Side chains at the interface of a minibinder and an anti-sigma kinase

How does a small protein settle onto a surface where oily side chains lie next to charged ones? Covering a nonpolar group is usually favorable, whereas covering a charge takes away water that something must replace. That was the problem posed by the anti-sigma regulatory factor serine/threonine protein kinase from Methanobacteriaceae. All structures here were modeled, so every effect on binding is a prediction and not a measurement.

The target sequence was: MNSMNFKVEIDELHRLNEFILNELPHEDFMVNLIVEEIFVNIVNYSQTEYIIVNLDYKEPNLTIEFVDNGIEFNPLSKEDYEAPDSIEDAKIGGLGIHLTKEIADELDYHYEDGENHLMIVKKVE

The 94-residue minibinder started as: ERRNLVYKLTLDIDGIELIIEIRRGRLYVEARRGGEVVFSEVFAEDYDPLEPEHVVEARDIGLDLFMAHFGLDDKEMARLLRNPRIRAELYEER

Modelled complex:
């Protein structure tokens, strides 16, 4: 298992993508989609001081854990997402979360000792 | 300089080629089947191929448009996206 701390900034996505790529035998579009949408949600809504990402790759399964100390908030708990009716309604965040719930092989969220813990398992190939 | 950089993401989704392109500050989204254009849209916002948030937004918009055009729900779209053929390029336009 490898762990890395991230600043609460969108530009940290570059570091996050490299961190994940170093753990995998190749790029995985679905992993990138999942990770980016969740990270962006934490940056935008968690009101956290830090973000920790833990990775554990046991072929073929990648386990990703996001940890933050923000408000008790599950980024996957958004309800009533609807597909956009028009181009103007297509926005970042809503679709990505809905797709994450369908794309991930396992998801778990809990709040413990002042921290949010979100775990995602995705098969890579 | 950077104004001639192009980001292009191509996905093959169930035989339909979805092309998402940031070029000269614009976002272009086009889907093709058998060489014929199924839909095409252009967004006149200030997109930068080197900005990660812009690339994430462009991808989401492209996927949203695909879902909307074909009337797909999240479950159907997730199934189609499990193993897409994908190519991402960043290059200078001549």
């Amino acid at each position: 298992m490898n762990s890395m701390n991230f600043k609460v900034e969108i530009d940290e996505l570059h570091r996050l993508n490299e961190f994940i790529l170093n753990e995998l035998p190749h790029e995985d579009f679905m992993v990138n989609l999942i990770v980016e949408e969740i990270f962006v949600n934490i940056v935008n809504y968690s009101q956290t001081e830090y973000i920790i990402v833990n990775l554990d790759y046991k072929e073929p399964n990648l386990t990703i854990e996001f940890v933050d100390n923000g408000i008790e908030f599950n980024p996957l708990s958004k309800e009533d997402y609807e597909a956009p009716d028009s181009i103007e309604d297509a926005k970042i965040g809503g679709l990505g979360i809905h797709l994450t719930k369908e794309i991930a092989d396992e998801l778990d969220y809990h709040y413990e000792d002042g921290e949010n813990h979100l775990m995602i398992v995705k098969k890579v190939e | 300089e950077r104004r001639n950089l192009v980001y292009k993401l191509t996905l093959d989704i169930d035989g339909i080629e979805l092309i998402i392109e940031i070029r000269r500050g614009r976002l272009y989204v086009e889907a093709r089947r058998g060489g014929e254009v199924v839909f095409s849209e252009v967004f006149a916002e200030d997109y930068d191929p080197l900005e990660p948030e812009h690339v994430v937004e462009a991808r989401d918009i492209g996927l949203d448009l695909f879902m909307a055009h074909f009337g797909l729900d999240d479950k159907e779209m997730a199934r189609l996206l499990r193993n897409p053929r994908i190519r991402a390029e960043l290059y200078e336009e001549r």

Each candidate was made by substitution in the parent, meaning the best binder so far, and was compared with it.

We began with F43V, in the binder's fourth strand, where Phe43 rested against target Ile87. The candidate ranked about the same, and the parent stayed. Valine only grazed target Lys91, which suggested that the aromatic ring had contributed little in this setting.

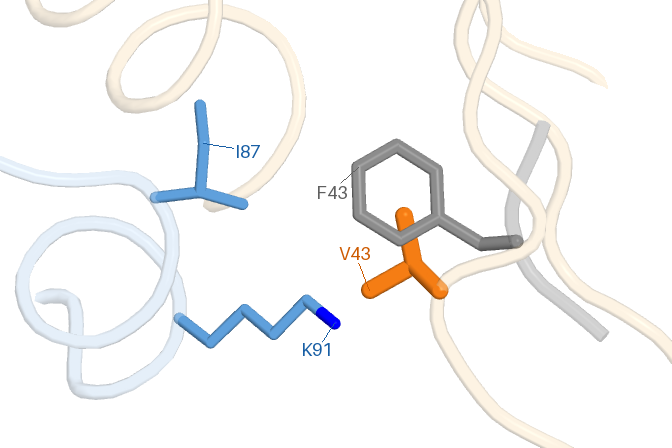
F43V is shown with the old side chain in gray, the new one in orange, and target Ile87 and Lys91 in blue. Here and below, any dashes link polar atoms that lie close in one sampled model; only those that persist from model to model count as bonds in the text.

D64A changed an aspartate in the binder's first helix that lay against target Pro84, Ala90 and Leu95. This candidate ranked better and became the parent. Alanine still touched Ala90, while binder Asp60 gained hydrogen bonds to the target backbone at Gly94 and Gly96. The likely benefit was the removal of a carboxylate from nonpolar surroundings that offered it no partner.

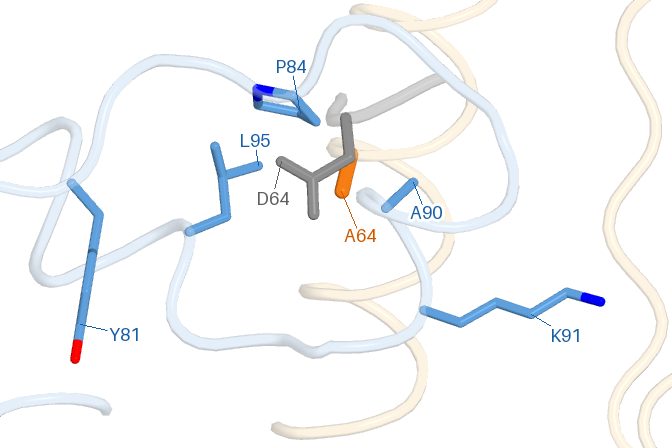
D64A is shown with target Tyr81, Pro84, Ala90, Lys91 and Leu95.

Next came L11I+K75R+R82V. In the binder's first strand, Leu11 touched target Phe29; in its second helix, Lys75 met target Glu102 and Arg82 sat near target Lys122. The combination ranked worse. Isoleucine kept the Phe29 contact, the new arginine scarcely reached Glu102, and valine found no lasting partner. Any relief from separating like charges was apparently outweighed, though no single substitution could be blamed.

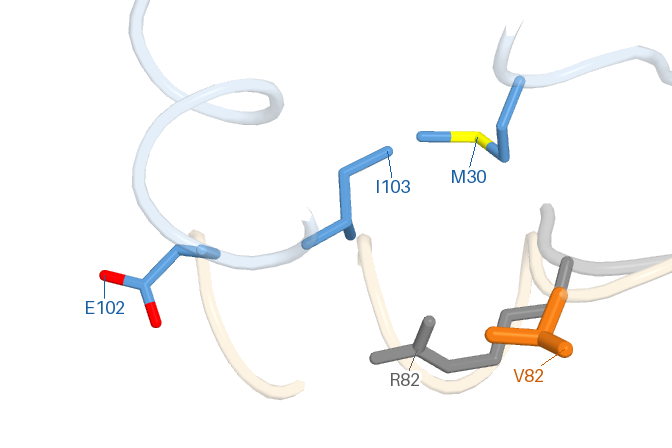
R82V is shown with target Met30, Glu102 and Ile103.

In D74V+A88R, the binder's second helix gave up Asp74, which hydrogen-bonded to target His98 and touched Leu99 close to the negative Glu102. Binder Ala88, in the fifth strand, had no stable contact. The pair ranked far better and was carried forward. Valine nestled among target Tyr81, His98, Leu99 and Glu102, and arginine formed a salt bridge with target Glu27. Trading repulsion for nonpolar contact and adding a complementary charge could both have helped, but their shares were not separated.

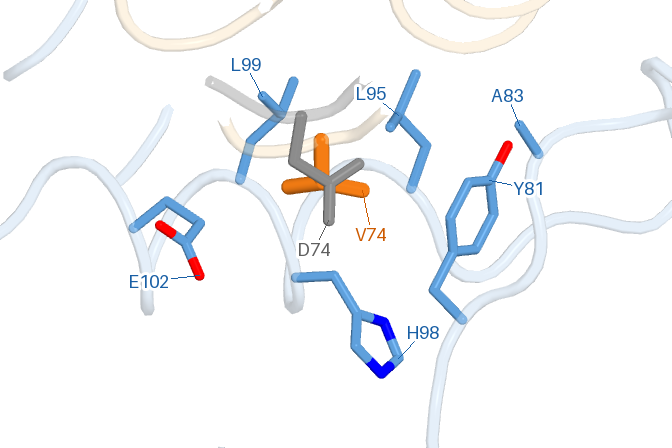
D74V is shown with target Tyr81, His98, Leu99 and Glu102.

L65A+A78E involved both binder helices. Leu65 lay against target Ile87 and Ala90, while Ala78 just brushed target Leu99, Glu102 and Ile103. The result ranked worse than the parent. The new alanine kept only Ile87, and the glutamate pressed against Glu102 and Ile103. Placing one acid beside another was a plausible cost, although the shortened leucine might also have mattered.

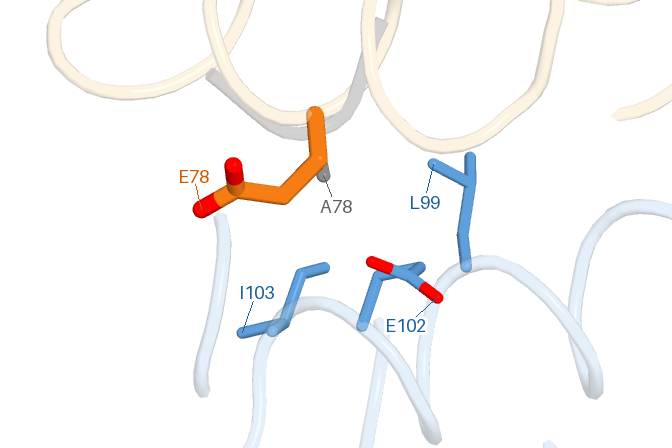
A78E is shown with target Leu99, Glu102 and Ile103.

V56H replaced a valine in the binder's first helix that leaned on target Glu36. It ranked far worse. Histidine kept that contact and hydrogen-bonded to target Glu37, but binder Arg59 lost its salt bridge to Glu37, and binder Glu53 lost its hydrogen bond to target Asn44. The larger ring seemed to have gained its bond at its neighbors' expense.

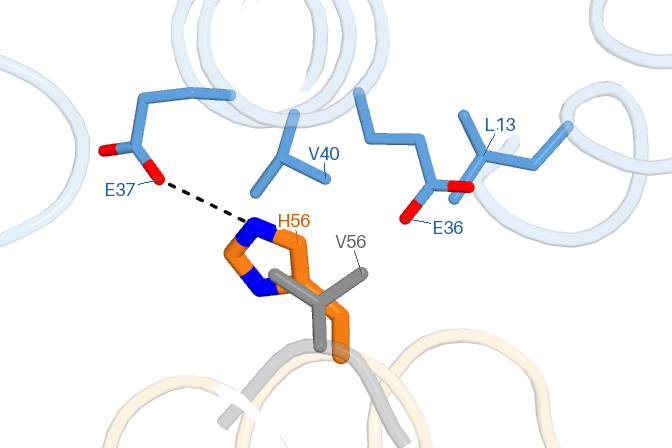
V56H is shown with target Leu13, Glu36, Glu37 and Val40.

With L81F we returned to the binder's second helix, where Leu81 touched target Phe29, Met30 and Leu99. The candidate ranked worse. Phenylalanine retained Phe29 and Met30 but lost Leu99, so a flat ring probably fitted this nonpolar patch less well than a branched chain.

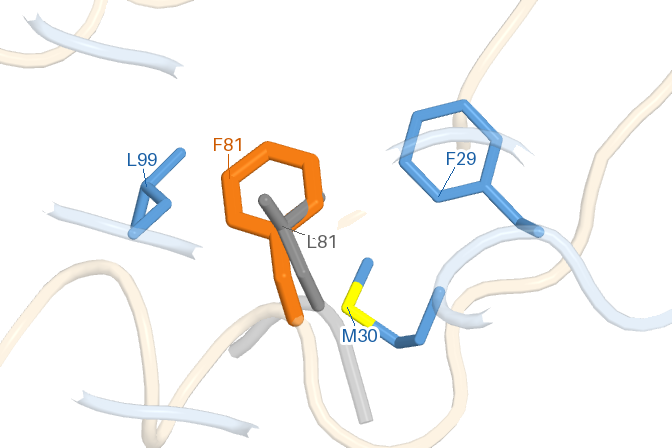
L81F is shown with target Phe29, Met30 and Leu99.

V74I+L81H changed that same leucine along with binder Val74, which contacted target Tyr81, His98, Leu99 and Glu102. Together they ranked far worse. Isoleucine lost Tyr81, and histidine touched only target Met30. A polar ring on a greasy patch was a likely liability, though the extra bulk at position 74 could have contributed.

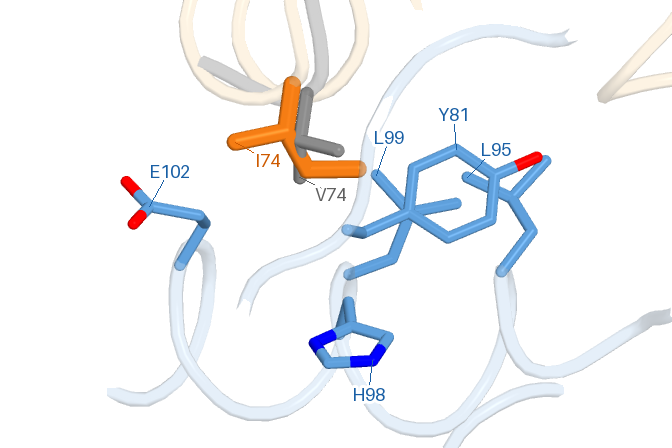
V74I is shown with target Tyr81, Leu95, His98, Leu99 and Glu102.

V56E+I61L+A78R altered binder Val56, beside target Glu36; binder Ile61, against target Lys91; and binder Ala78, at the edge of target Leu99, Glu102 and Ile103. This candidate ranked far worse. It could not be placed reliably on the target, so its contacts were unknown. Repulsion between the new glutamate and target Glu36 and Glu37 was one possible cause.

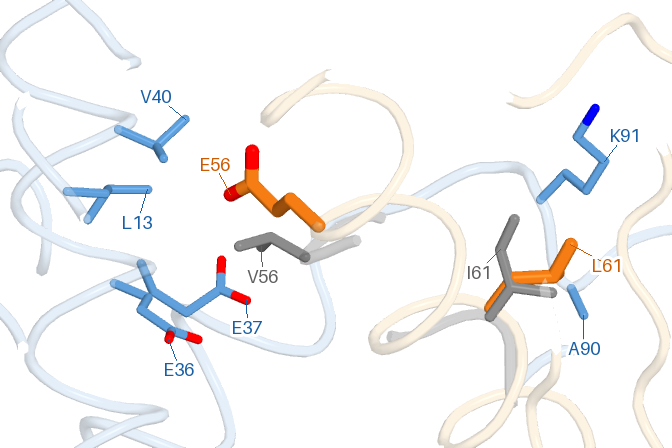
V56E and I61L are laid onto the parent's pose, with target Glu36, Glu37, Ala90 and Lys91.

Then came E51K+E53A+L65A. Binder Glu51 sat in a loop near target Asp11. In the binder's first helix, Glu53 touched target Ile10 and hydrogen-bonded to Asn44, and Leu65 met target Ile87 and Ala90. The ranking was essentially unchanged, and the parent was retained. Lysine found no steady partner, while the alanines kept Ile10 and Ile87, respectively. New contacts from binder Phe39 to target Ile87 and from binder Ala68 to target Ser86 may have offset the losses.

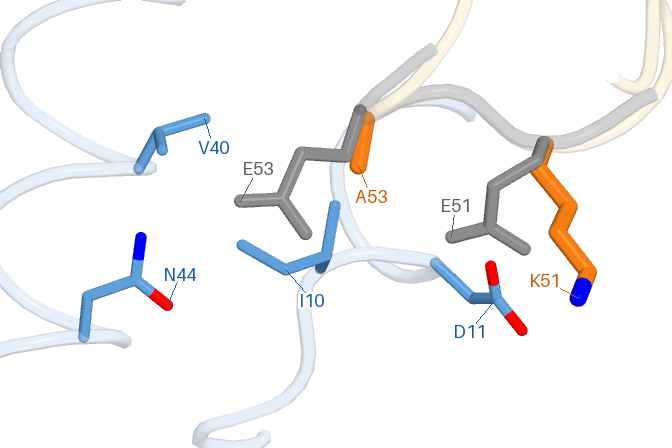
E53A and E51K are shown with target Ile10, Asp11, Val40 and Asn44.

F43H+P52A+A64D replaced binder Phe43, now against target Lys91; binder Pro52, on target Ile10, Leu13 and His14; and binder Ala64, on target Pro84 and Ala90. It ranked worse. Histidine made no lasting contact, alanine preserved the proline's partners, and aspartate touched target Leu95 instead. Salt bridges from binder Glu45 to target Lys91 and from binder Arg59 to target Glu37 also disappeared. The result fitted the earlier preference for alanine at position 64 without isolating it.

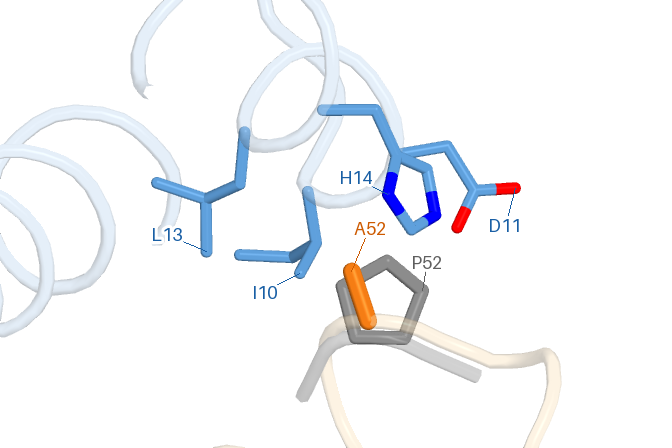
P52A is shown with target Ile10, Asp11, Leu13 and His14.

E51L, on its own, exchanged the binder's loop glutamate near target Asp11. The substitution ranked worse. Leucine did not settle against the target, and binder Glu53 lost touch with target Ile10. Removing a like charge might have been expected to help, and the contacts did not clearly explain the result.

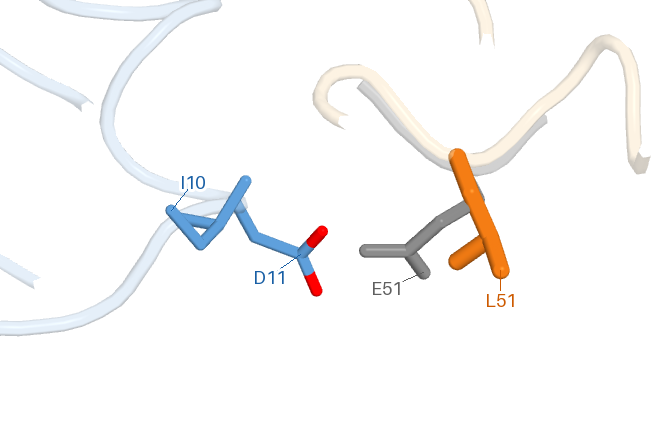
E51L is shown with target Ile10 and Asp11.

In R59K+K75I, the outgoing Arg59 of the binder's first helix lay across target Phe29 and Leu33 and formed salt bridges with Glu36 and Glu37. Binder Lys75 touched target Glu102. The pair ranked far worse. Isoleucine still met Glu102, but the new lysine lost Phe29 and Glu37. Arginine's broad guanidinium group probably spanned partners that lysine's amine could not, although the loss of positive charge near Glu102 may also have hurt.

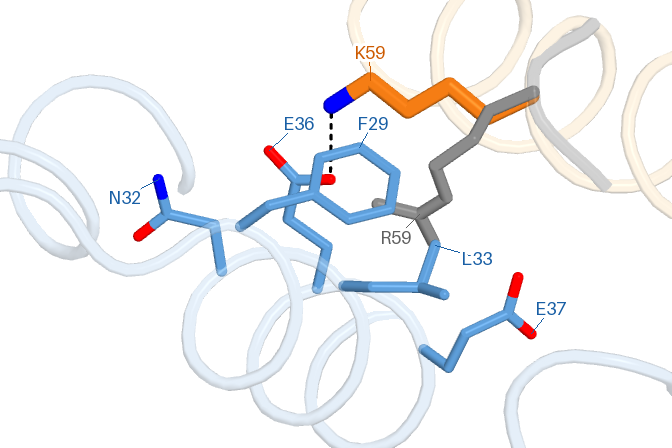
R59K is shown with target Phe29, Leu33, Glu36 and Glu37.

P52V+V74Q changed the binder's first-helix proline, on target Ile10, Leu13 and His14, and its valine among target Tyr81, His98, Leu99 and Glu102. This ranked far worse than the parent. Position 52 kept its partners, whereas glutamine exchanged the valine's packing for a hydrogen bond to the backbone of Tyr81. That exchange looked the likelier cause, but losing proline's rigidity could not be excluded.

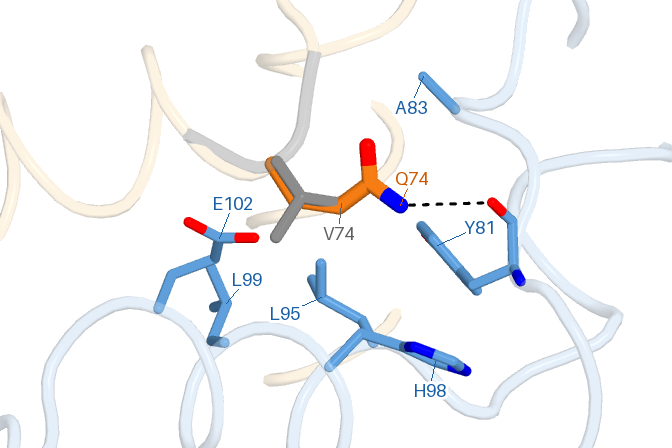
V74Q is shown with target Tyr81, His98, Leu99 and Glu102.

I61V trimmed an isoleucine in the binder's first helix that rested on target Lys91. The candidate ranked about level with the parent and was not kept. Valine still reached Lys91, so the extra carbon appeared dispensable.

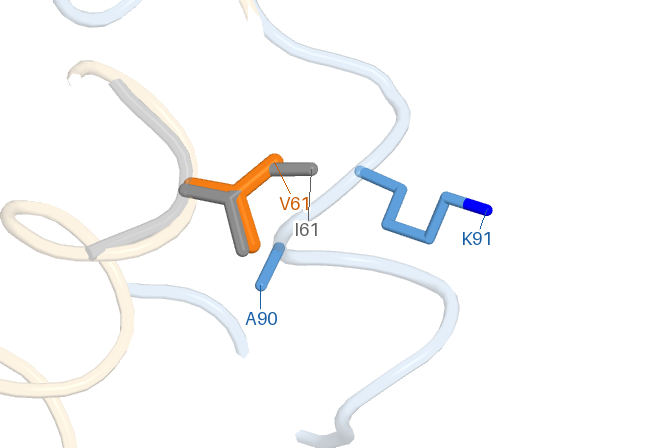
I61V is shown with target Ala90 and Lys91.

F43V+E53L+I86V changed binder Phe43, against target Lys91; binder Glu53, which met target Ile10 and Asn44; and Ile86 in the binder's fifth strand, on target Phe29. The candidate ranked better and became the parent. Binder Val43 touched target Ile87 and made a backbone hydrogen bond to Lys91, although binder Glu45 lost its salt bridge to that lysine. Binder Leu53 lay against target Val40, and binder Val86 kept Phe29. Since F43V alone had made little difference in an earlier parent, the new leucine contact was an appealing explanation, but an unproven one.

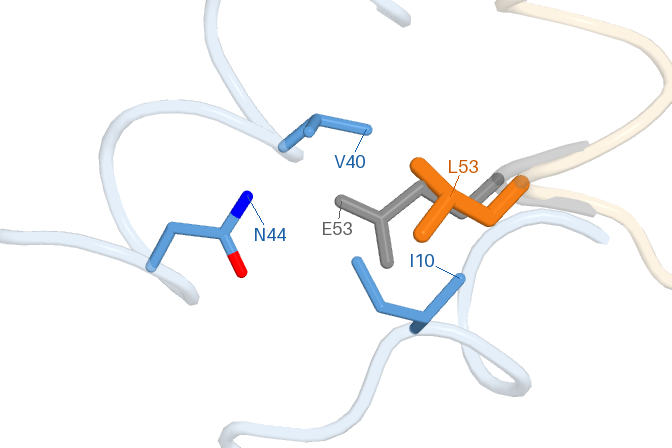
E53L is shown with target Ile10, Val40 and Asn44.

That candidate was the best overall. It carried F43V+E53L+D64A+D74V+I86V+A88R, ranked far better than the start, and had a confidently predicted interface.

Its sequence was: ERRNLVYKLTLDIDGIELIIEIRRGRLYVEARRGGEVVFSEVVAEDYDPLEPLHVVEARDIGLALFMAHFGLDVKEMARLLRNPRVRRELYEER

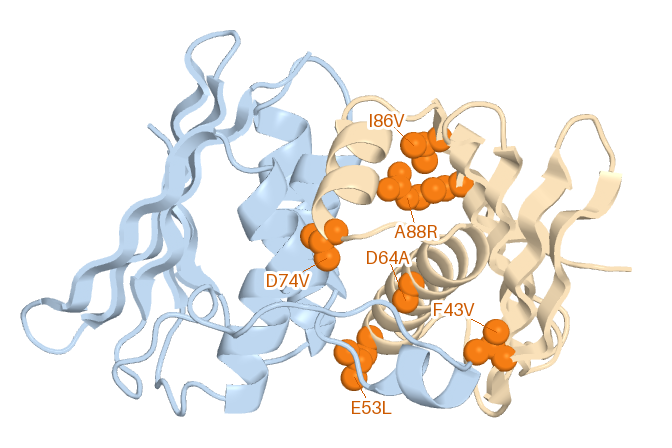
The whole final complex is shown with the target in pale blue, the binder in pale orange, and side chains that differ from the start as orange spheres.

So what did this target want? In the binder's first helix, the predictions favored a small, uncharged Ala64 against target Pro84 and Ala90, a compact Val56 beside target Glu36, and Arg59 reaching target Glu36 and Glu37. In the second helix, they favored branched nonpolar side chains, with Val74 between target Tyr81 and Leu99, and Leu81 on target Met30 and Leu99. Binder Leu53 on target Val40 and binder Arg88 opposite target Glu27 extended the interface. The evidence was most direct at binder positions 56, 64 and 81, which were each changed alone, while the other preferences came from combinations.

The predictions argued against acids at binder positions 64, 74 and 78, against the rings tried at 56 and 81, and against accepting a new hydrogen bond at the price of existing packing or a salt bridge. They favored nonpolar side chains sized to the target's oily patches, with arginines placed to meet its glutamates.